# Designing an antibody Fv against a DUF596 protein

The target is a DUF596 domain-containing protein from Limnobaculum.

Target sequence: MDQFSYDENRRIFFEVLERLIKENRLKLHKKGELFSNSLDEQLTNFHREFPKTKDEMQDGLWFYFDECPAEPVWVLEDGSLEWA

Starting Fv: VH: DVQLQESGPSLVKPSQTLSLTCSVTGDSVTSRSWSWIRKFPGNRLEYMGYVRSRGSPKYNPSLKSRISITRDTSKNQYYLDLNSVTTEDTATYYCANQAGSYWGQGTLVTVSA VL: DIVLTQSPATLSVTPGNSVSLSCRASQSVSGRLHWYQQKSHESPRLLIKAASILNSGIPSRFSGSGSGTDFTLSINSVETEDFGMYFCQQFYNFPWTFGGGTKLEIK

Predicted complex (target, then binder):
């Protein structure tokens, strides 16, 4: 995957993420603690920390490391959360 | 292809600073997070710390007053400094990327009077 | 610190047979656990990423399973080059920690 394709995948990731959160299908948390700040602040922080290059992503392992500021949790139809 | 190589002294006296270099080839030292890991006699492994791709370090709390991990982007190297060593710091020291997919060959450092 | 307990400490096996190695965590590490192989005088070699993902270049006879506190490395049809030490490592809470290892040896 070249840098152009990586940049496009990153753009799509954030478009889908924002849509799911606005539709109340997803919330962001870190190790079980939901964020209390605004969605705009949460997404700005995630954008800032998100790897700029494919190599920094470490084959997707970056999402598992503490450097990743946010983890998704699904919002079920009854409003409860589906924790992993 | 990414390759890592440790270099530095094999013998250090107690109370001195242990200083090691990891030379990185095939990748930029700023493109990944890079770690120091040591293996004591008896096969016990310890994650000492790492420097993030963006430059900030993270240290094992058991070492935080003694350890420093830094890098030099112009030389494409990163470094371990461990202050005030004792014989309990005798170990094989490895450099590795944070993901654990690339490792140096390891360098034995003996701390002895 | 999260303690990882590997069992058995030594596992003797005839080449061609299959084995399973256990790693148990003192608290949940979710799926954030790696498996490494280390042969005498060599560096660790990453086998399994994040509990179940086979690392590039690792033979398909290796597999990982588990989540939470109980993890298993399986080797289907052990080959002579597989003998050596195996370590698990958690990367859920820093400091990241390693298990004490399982020595896989020829029976």
């Amino acid at each position: 995957m070249d840098q152009f394709s990586y940049d496009e995948n990153r753009r799509i990731f954030f478009e889908v993420l924002e849509r799911l959160i606005k539709e109340n299908r997803l919330k962001l948390h870190k190790k079980g603690e939901l964020f209390s700040n605004s969605l705009d602040e949460q997404l700005t922080n995630f954008h800032r920390e998100f790897p700029k290059t494919k190599d920094e992503m470490q084959d997707g392992l970056w999402f598992y490391f503490d450097e990743c500021p946010a983890e998704p949790v699904w919002v079920l139809e009854d409003g409860s959360l589906e924790w992993a | 292809d990414v390759q890592l190589q440790e270099s530095g002294p094999s013998l250090v006296k107690p109370s001195q600073t242990l200083s090691l270099t990891c030379s990185v080839t095939g990748d930029s030292v700023t493109s990944r997070s890079w770690s120091w890991i040591r293996k004591f006699p008896g096969n016990r492994l310890e994650y000492m710390g790492y420097v993030r791709s963006r430059g900030s370090p993270k240290y094992n709390p058991s070492l935080k007053s003694r350890i420093s991990i830094t890098r030099d982007t112009s030389k494409n190297q990163y470094y371990l400094d461990l202050n005030s060593v004792t014989t309990e710091d005798t170990a094989t020291y490895y450099c590795a990327n944070q993901a654990g997919s690339y490792w140096g060959q390891g360098t034995l450092v003996t701390v002895s009077a | 610190d999260i303690v990882l307990t590997q069992s058995p400490a030594t596992l003797s096996v005839t080449p061609g047979n299959s084995v399973s190695l256990s790693c148990r965590a003192s608290q949940s590490v979710s799926g954030r656990l790696h498996w490494y192989q280390q042969k005498s005088h060599e560096s660790p070699r990453l086998l399994i990423k994040a509990a179940s993902i086979l690392n590039s270049g690792i033979p398909s006879r290796f597999s990982g399973s588990g989540s939470g506190t109980d993890f298993t490395l399986s080797i289907n049809s052990v080959e002579t080059e597989d003998f050596g030490m195996y370590f698990c490592q958690q990367f859920y809470n820093f400091p990241w920690t390693f298990g004490g290892g399982t020595k896989l040896e020829i029976k």

Every structure and binding effect described here is a computational prediction, with nothing measured. Numbering is sequential along each chain, and binder residues are marked heavy or light.

The site is mostly helix and loop. In the starting model, the heavy chain faces the target's acidic Asp55, Glu56, Asp66 and Glu67. The light chain meets hydrophobic Leu61, Tyr64 and Phe65, along with Lys31 and Glu71. Each mutant is made from and compared with the running best, initially the starting Fv.

## 1. Glutamine in place of heavy Ser31

With glutamine in place of heavy Ser31, predicted binding is preserved. This CDR-H1 residue trades packing on target Asp55 for a hydrogen bond to Thr53, while keeping its backbone hydrogen bond with Glu56. The exchange appears even, and serine stays.

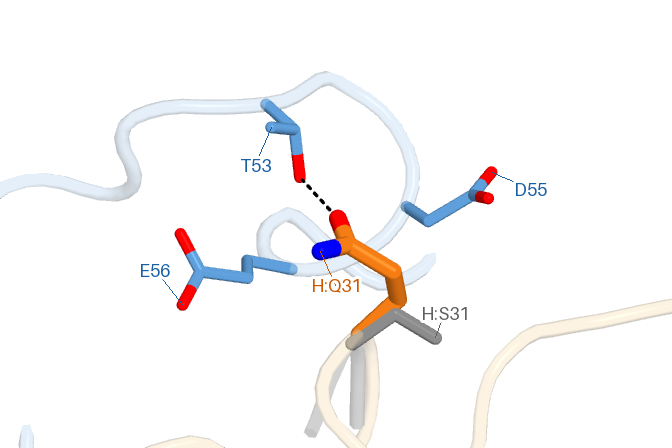
Heavy Ser31 (gray) and its glutamine replacement (orange) are shown with target Thr53, Asp55 and Glu56 (blue). In every panel, a dashed line is a polar contact in that particular model; a bond that most other predictions lack is treated as absent in the text.

## 2. Tyrosine in place of light Asn93

The binder is modified with tyrosine in place of light Asn93, and its computed affinity holds steady. In CDR-L3, a hydrogen bond to target Lys31 becomes a packing contact. Elsewhere, heavy Arg32 loses its salt bridge and packing with target Asp55, and heavy Ala99 stops resting against Gln58, at no evident net cost. Asparagine stays.

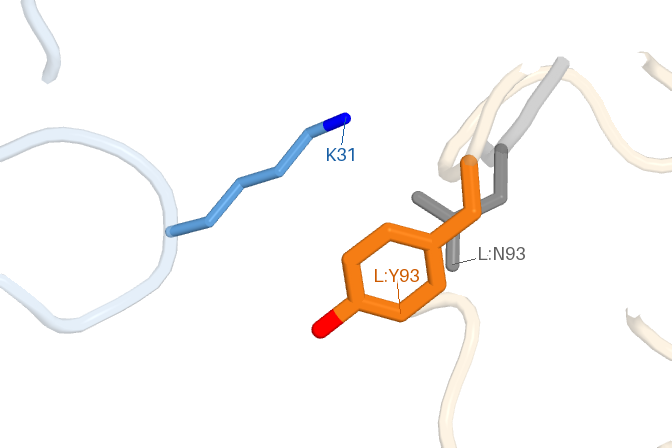
Tyrosine replaces light Asn93 beside target Lys31.

## 3. Tyrosine in place of light His34

It would seem that tyrosine in place of light His34 leaves predicted affinity lower. Both rings lie against target Leu61 from CDR-L1, and light Arg32 is no longer close to the like-charged target Lys31, so the contacts do not explain the decline. Histidine is retained.

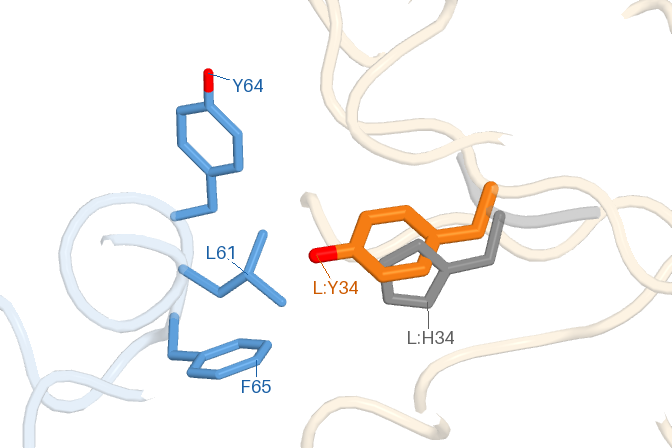
Tyrosine replaces light His34, with target Leu61, Tyr64 and Phe65 shown.

## 4. Leucine in place of heavy Arg32

Carrying leucine in place of heavy Arg32, the binder improves on the running best in modelled binding. Arginine in this CDR-H1 position packs and forms a salt bridge with target Asp55, whereas leucine rests against Gln58. Heavy Ser31 also loses its backbone bond with target Glu56.

Charged groups pay to shed water, so a salt bridge can be worth little, and a compact nonpolar side chain may fit here at lower cost. This mutant becomes the running best.

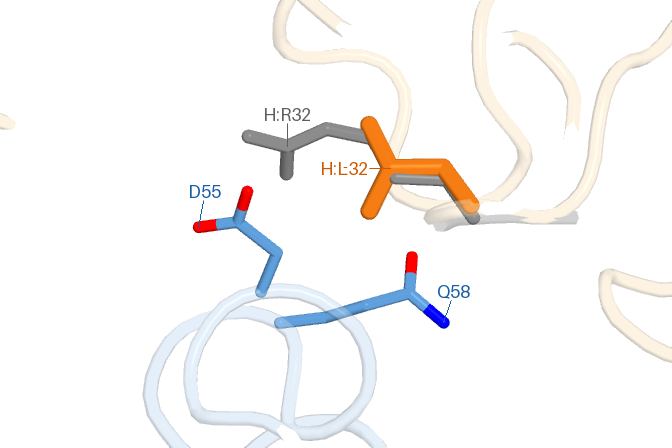
Leucine replaces heavy Arg32 near target Asp55 and Gln58.

## 5. Tyrosine in place of light Ala50

Tyrosine in place of light Ala50 leaves the binder's predicted hold on the target looser. Either CDR-L2 residue touches target Tyr64, but the mutant loses the contact between heavy Leu32 and target Gln58. The large ring may shift how the Fv sits. Alanine stays.

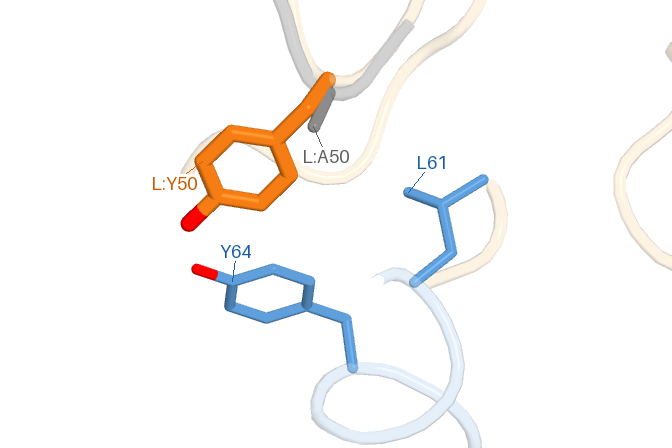
Tyrosine replaces light Ala50 near target Leu61 and Tyr64.

## 6. Leucine in place of light Arg32

The mutant with leucine in place of light Arg32 is set against the running best, and its computed binding is far inferior. Although close to the positive target Lys31, this CDR-L1 arginine forms a salt bridge with Glu71, lies against Tyr64 and hydrogen-bonds to that tyrosine's backbone. Leucine's side chain can make neither polar interaction, a plausible cause, though the mutant cannot be placed reliably on the target. Arginine is kept.

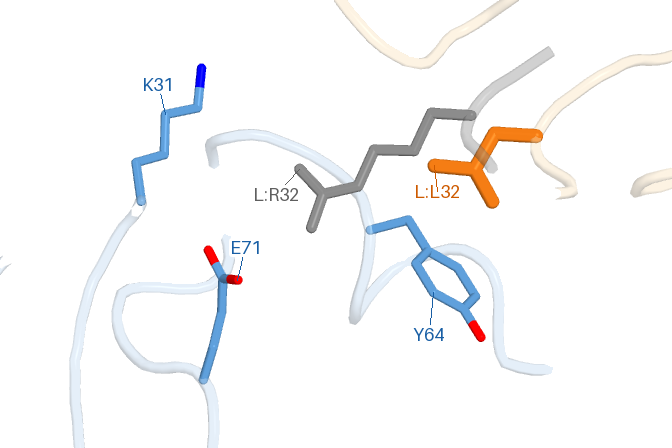
Leucine replaces light Arg32, with target Lys31, Tyr64 and Glu71 shown.

## 7. Leucine in place of heavy Gln98

With leucine in place of heavy Gln98, predicted binding is impaired. The CDR-H3 glutamine hydrogen-bonds to target Gln58 and Glu67 while touching Phe65. Leucine contacts Gln58 and Phe65 but makes neither bond. Heavy Leu32 also leaves target Gln58, while heavy Ser31 gains contact with Asp55. Packing apparently cannot repay the lost hydrogen bonds, and glutamine stays.

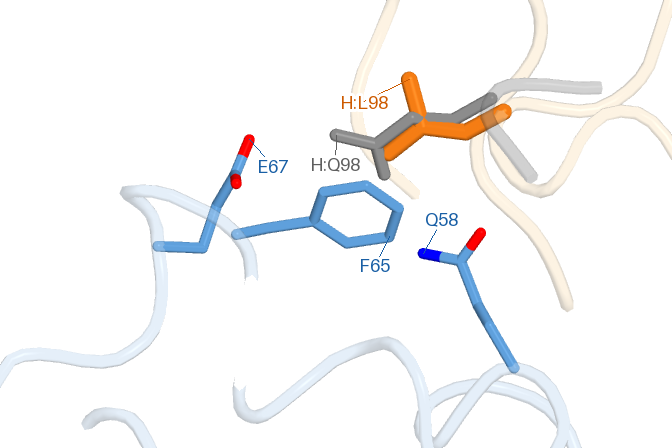
Leucine replaces heavy Gln98 among target Gln58, Phe65 and Glu67.

## 8. Arginine in place of heavy Gln98

The binder is altered with arginine in place of heavy Gln98, and its expected affinity falls. Arginine keeps the contact with target Phe65 and forms a salt bridge with Glu67, but gives up the bond to Gln58. Heavy Arg52 gains a salt bridge with target Asp66.

Meanwhile, heavy Tyr50 and Arg54 lose hydrogen bonds to target Glu67 and the Arg48 backbone, respectively, and heavy Leu32 leaves target Gln58. Disturbing this network seems to outweigh the added charge pairs. Glutamine is retained.

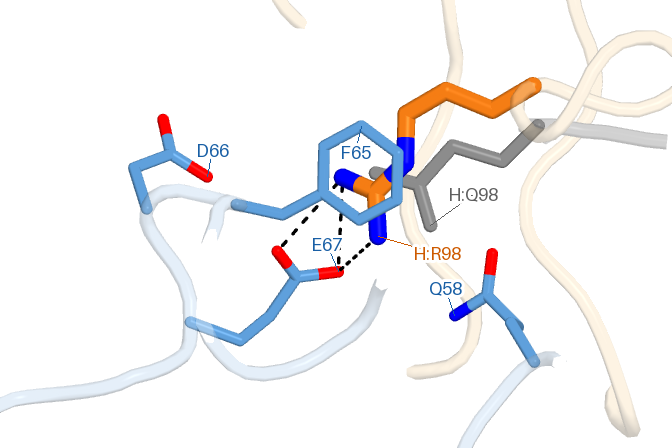
Arginine replaces heavy Gln98 among target Gln58, Phe65, Asp66 and Glu67.

## 9. Aspartate in place of light Arg32

It would seem that aspartate in place of light Arg32 leaves modelled affinity far lower. Aspartate still touches target Tyr64, but the backbone hydrogen bond and the Glu71 salt bridge are gone. Together with the leucine mutant, this suggests that the position depends on arginine's reach and its positive, hydrogen-bonding tip. Arginine stays.

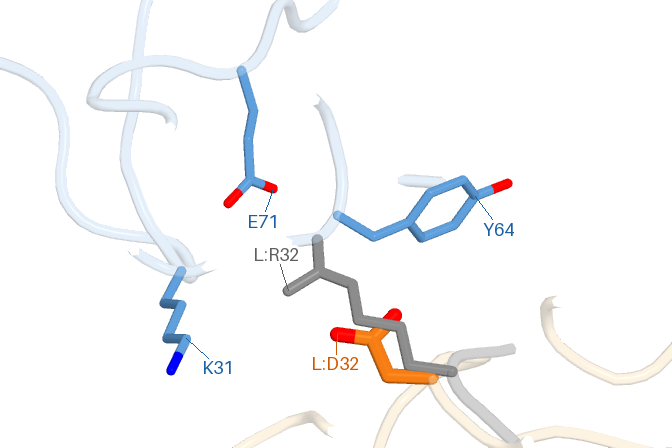
Aspartate replaces light Arg32, with target Lys31, Tyr64 and Glu71 shown.

## 10. Proline in place of light Phe91

Carrying proline in place of light Phe91, the binder is severely impaired in predicted binding. The CDR-L3 phenylalanine nestles against target Tyr64 and Phe65. Proline removes that aromatic surface and constrains the backbone. Either could matter, and the mutant yields no trustworthy bound structure to inspect. Phenylalanine is kept.

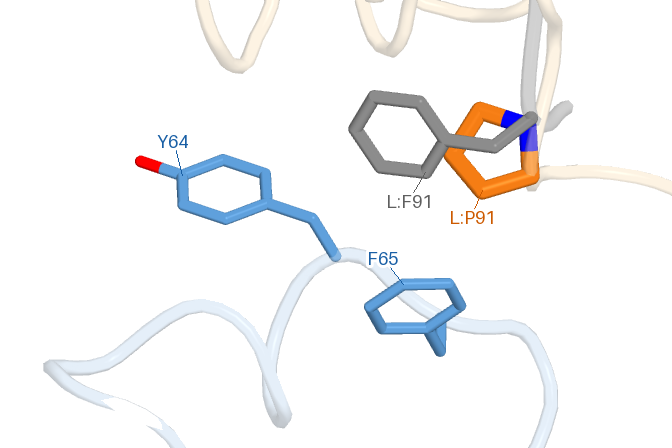
Proline replaces light Phe91, with target Tyr64 and Phe65 shown.

## 11. Valine in place of light Ala50

Valine in place of light Ala50 leaves the binder's computed hold on the target tighter. Like alanine and tyrosine, valine touches target Tyr64, so size probably decides: it may fill space that alanine leaves empty and tyrosine overfills. Light Arg32 also ceases to sit close to target Lys31, although the same relief did not rescue mutant 3. Valine joins heavy Leu32 in the running best.

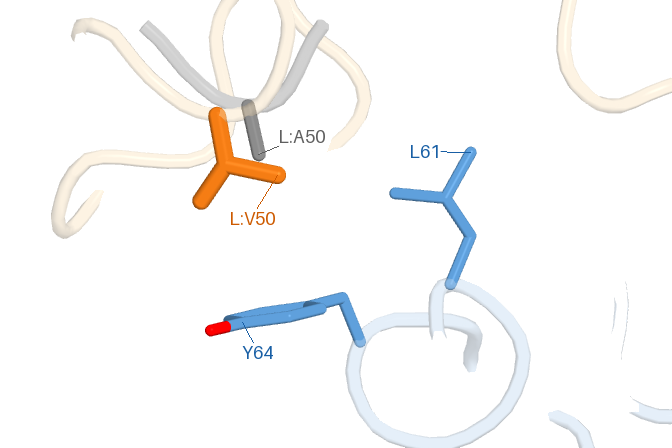
Valine replaces light Ala50 near target Leu61 and Tyr64.

## 12. Tyrosine in place of heavy Arg52

The mutant with tyrosine in place of heavy Arg52 is compared with the running best, and its predicted binding is superior. This CDR-H2 position gives up a salt bridge with target Glu67 but still packs against it, and gains hydrogen bonds to Glu56 and Trp62. A tyrosine hydroxyl can donate to a carboxylate and accept from an indole NH, which likely suits this spot. The substitution is carried forward.

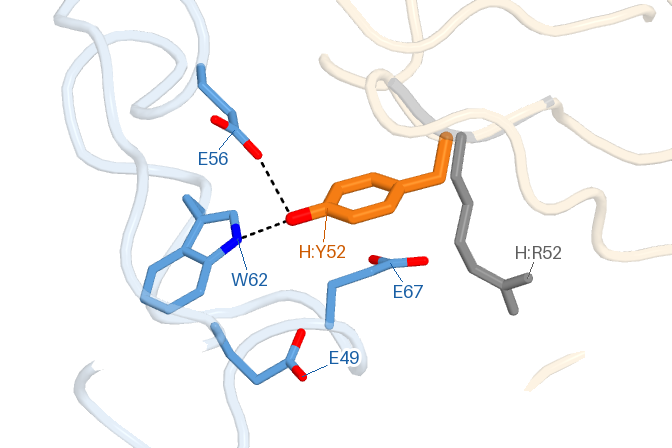
Tyrosine replaces heavy Arg52, with target Glu49, Glu56, Trp62 and Glu67 shown.

## 13. Phenylalanine in place of heavy Tyr52

With phenylalanine in place of heavy Tyr52, modelled binding is greatly impaired. The ring lies against target Trp62 and Glu67, but the hydrogen bonds to Glu56 and Trp62 vanish. Heavy Arg54 also loses its bond to the target Arg48 backbone and its packing on Glu49. Since only the hydroxyl is removed, that group probably anchors this part of the loop. Tyrosine stays.

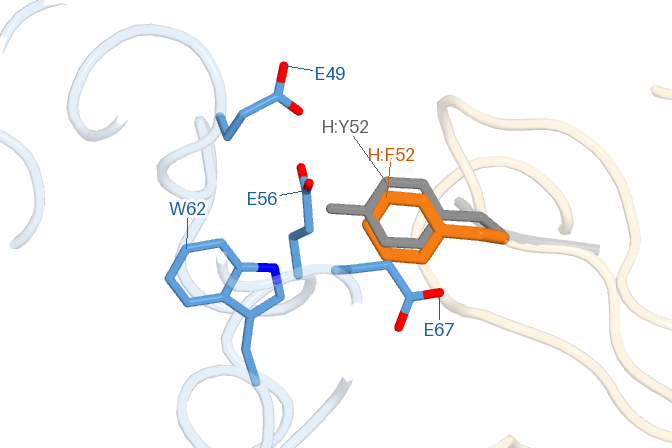
Phenylalanine replaces heavy Tyr52, with target Glu49, Glu56, Trp62 and Glu67 shown.

## 14. Tyrosine in place of heavy Gln98

The binder is modified with tyrosine in place of heavy Gln98, and its computed affinity falls. The ring contacts target Gln58 and Phe65, and heavy Leu32 regains its contact with Gln58, but the hydrogen bonds to Gln58 and Glu67 are lost. Like leucine and arginine, tyrosine fails to bond to both partners, which may explain the preference for glutamine. The running best is unchanged.

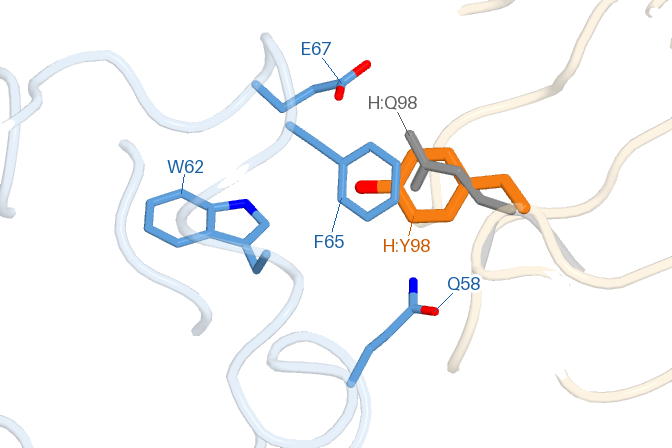
Tyrosine replaces heavy Gln98 among target Gln58, Trp62, Phe65 and Glu67.

## 15. Tyrosine in place of heavy Asp27

It would seem that tyrosine in place of heavy Asp27 leaves predicted affinity about where it was. A negative charge near target Asp55 gives way to a ring that packs against it. Water may already screen the repulsion at this CDR-H1 position, leaving little to gain. Aspartate stays.

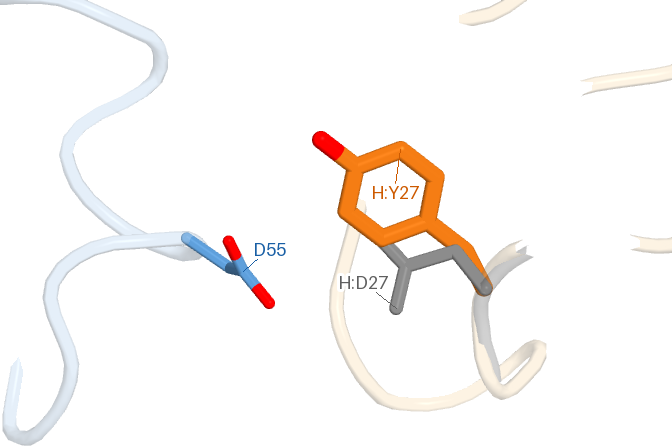
Tyrosine replaces heavy Asp27 beside target Asp55.

## 16. Tryptophan in place of light Tyr92

Carrying tryptophan in place of light Tyr92, the binder is essentially unchanged in expected binding. Both CDR-L3 residues rest against target Lys31 and hydrogen-bond to it through their own backbone, which likely explains the tolerance. A new salt bridge between light framework Lys49 and target Asp59 brings no evident benefit. Tyrosine is retained.

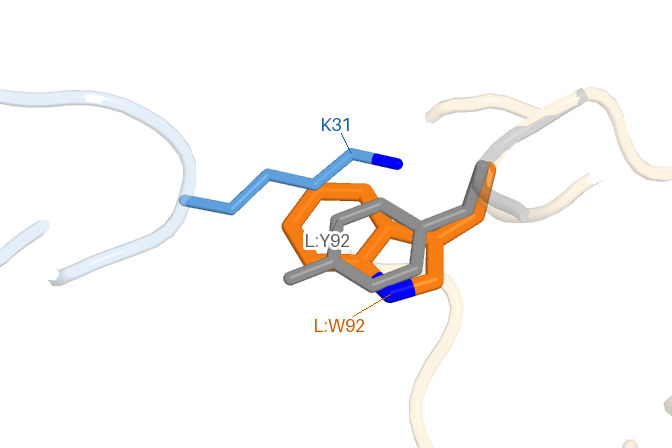
Tryptophan replaces light Tyr92 beside target Lys31.

## The final design

The overall best carries leucine in place of heavy Arg32, tyrosine in place of heavy Arg52 and valine in place of light Ala50. It is predicted to bind far better than the starting Fv, with a confidently modelled interface in which heavy Leu32 rests against target Asp55.

Final Fv: VH: DVQLQESGPSLVKPSQTLSLTCSVTGDSVTSLSWSWIRKFPGNRLEYMGYVYSRGSPKYNPSLKSRISITRDTSKNQYYLDLNSVTTEDTATYYCANQAGSYWGQGTLVTVSA VL: DIVLTQSPATLSVTPGNSVSLSCRASQSVSGRLHWYQQKSHESPRLLIKVASILNSGIPSRFSGSGSGTDFTLSINSVETEDFGMYFCQQFYNFPWTFGGGTKLEIK

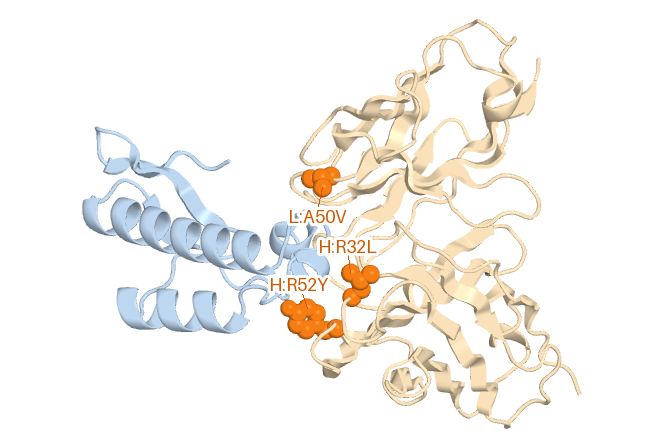
The final complex shows the target in pale blue and the Fv in pale orange, with the substituted side chains as orange spheres.

## What this target wants

On the acidic part of the site, the predictions favor well-placed hydrogen bonds over added positive charge. Tyrosine at heavy 52 links target Glu56 and Trp62, glutamine at heavy 98 links Gln58 and Glu67, and leucine is preferred to arginine at heavy 32. Heavy Tyr50, Ser53, Arg54 and Lys58 add polar contacts whose individual worth is untested.

Around target Tyr64 and Phe65, the predictions favor phenylalanine at light 91, a small branched hydrophobe at light 50, and arginine at light 32 reaching to Glu71. Heavy 27 and 31 and light 92 and 93 tolerate the substitutions tried.

The predictions argue against bulky tyrosine at light 34 or 50, and against sacrificing the hydrogen bonds of heavy Gln98. Most strongly, they disfavor removing the hydroxyl of heavy Tyr52, making light 32 nonpolar or acidic, and putting proline at light 91.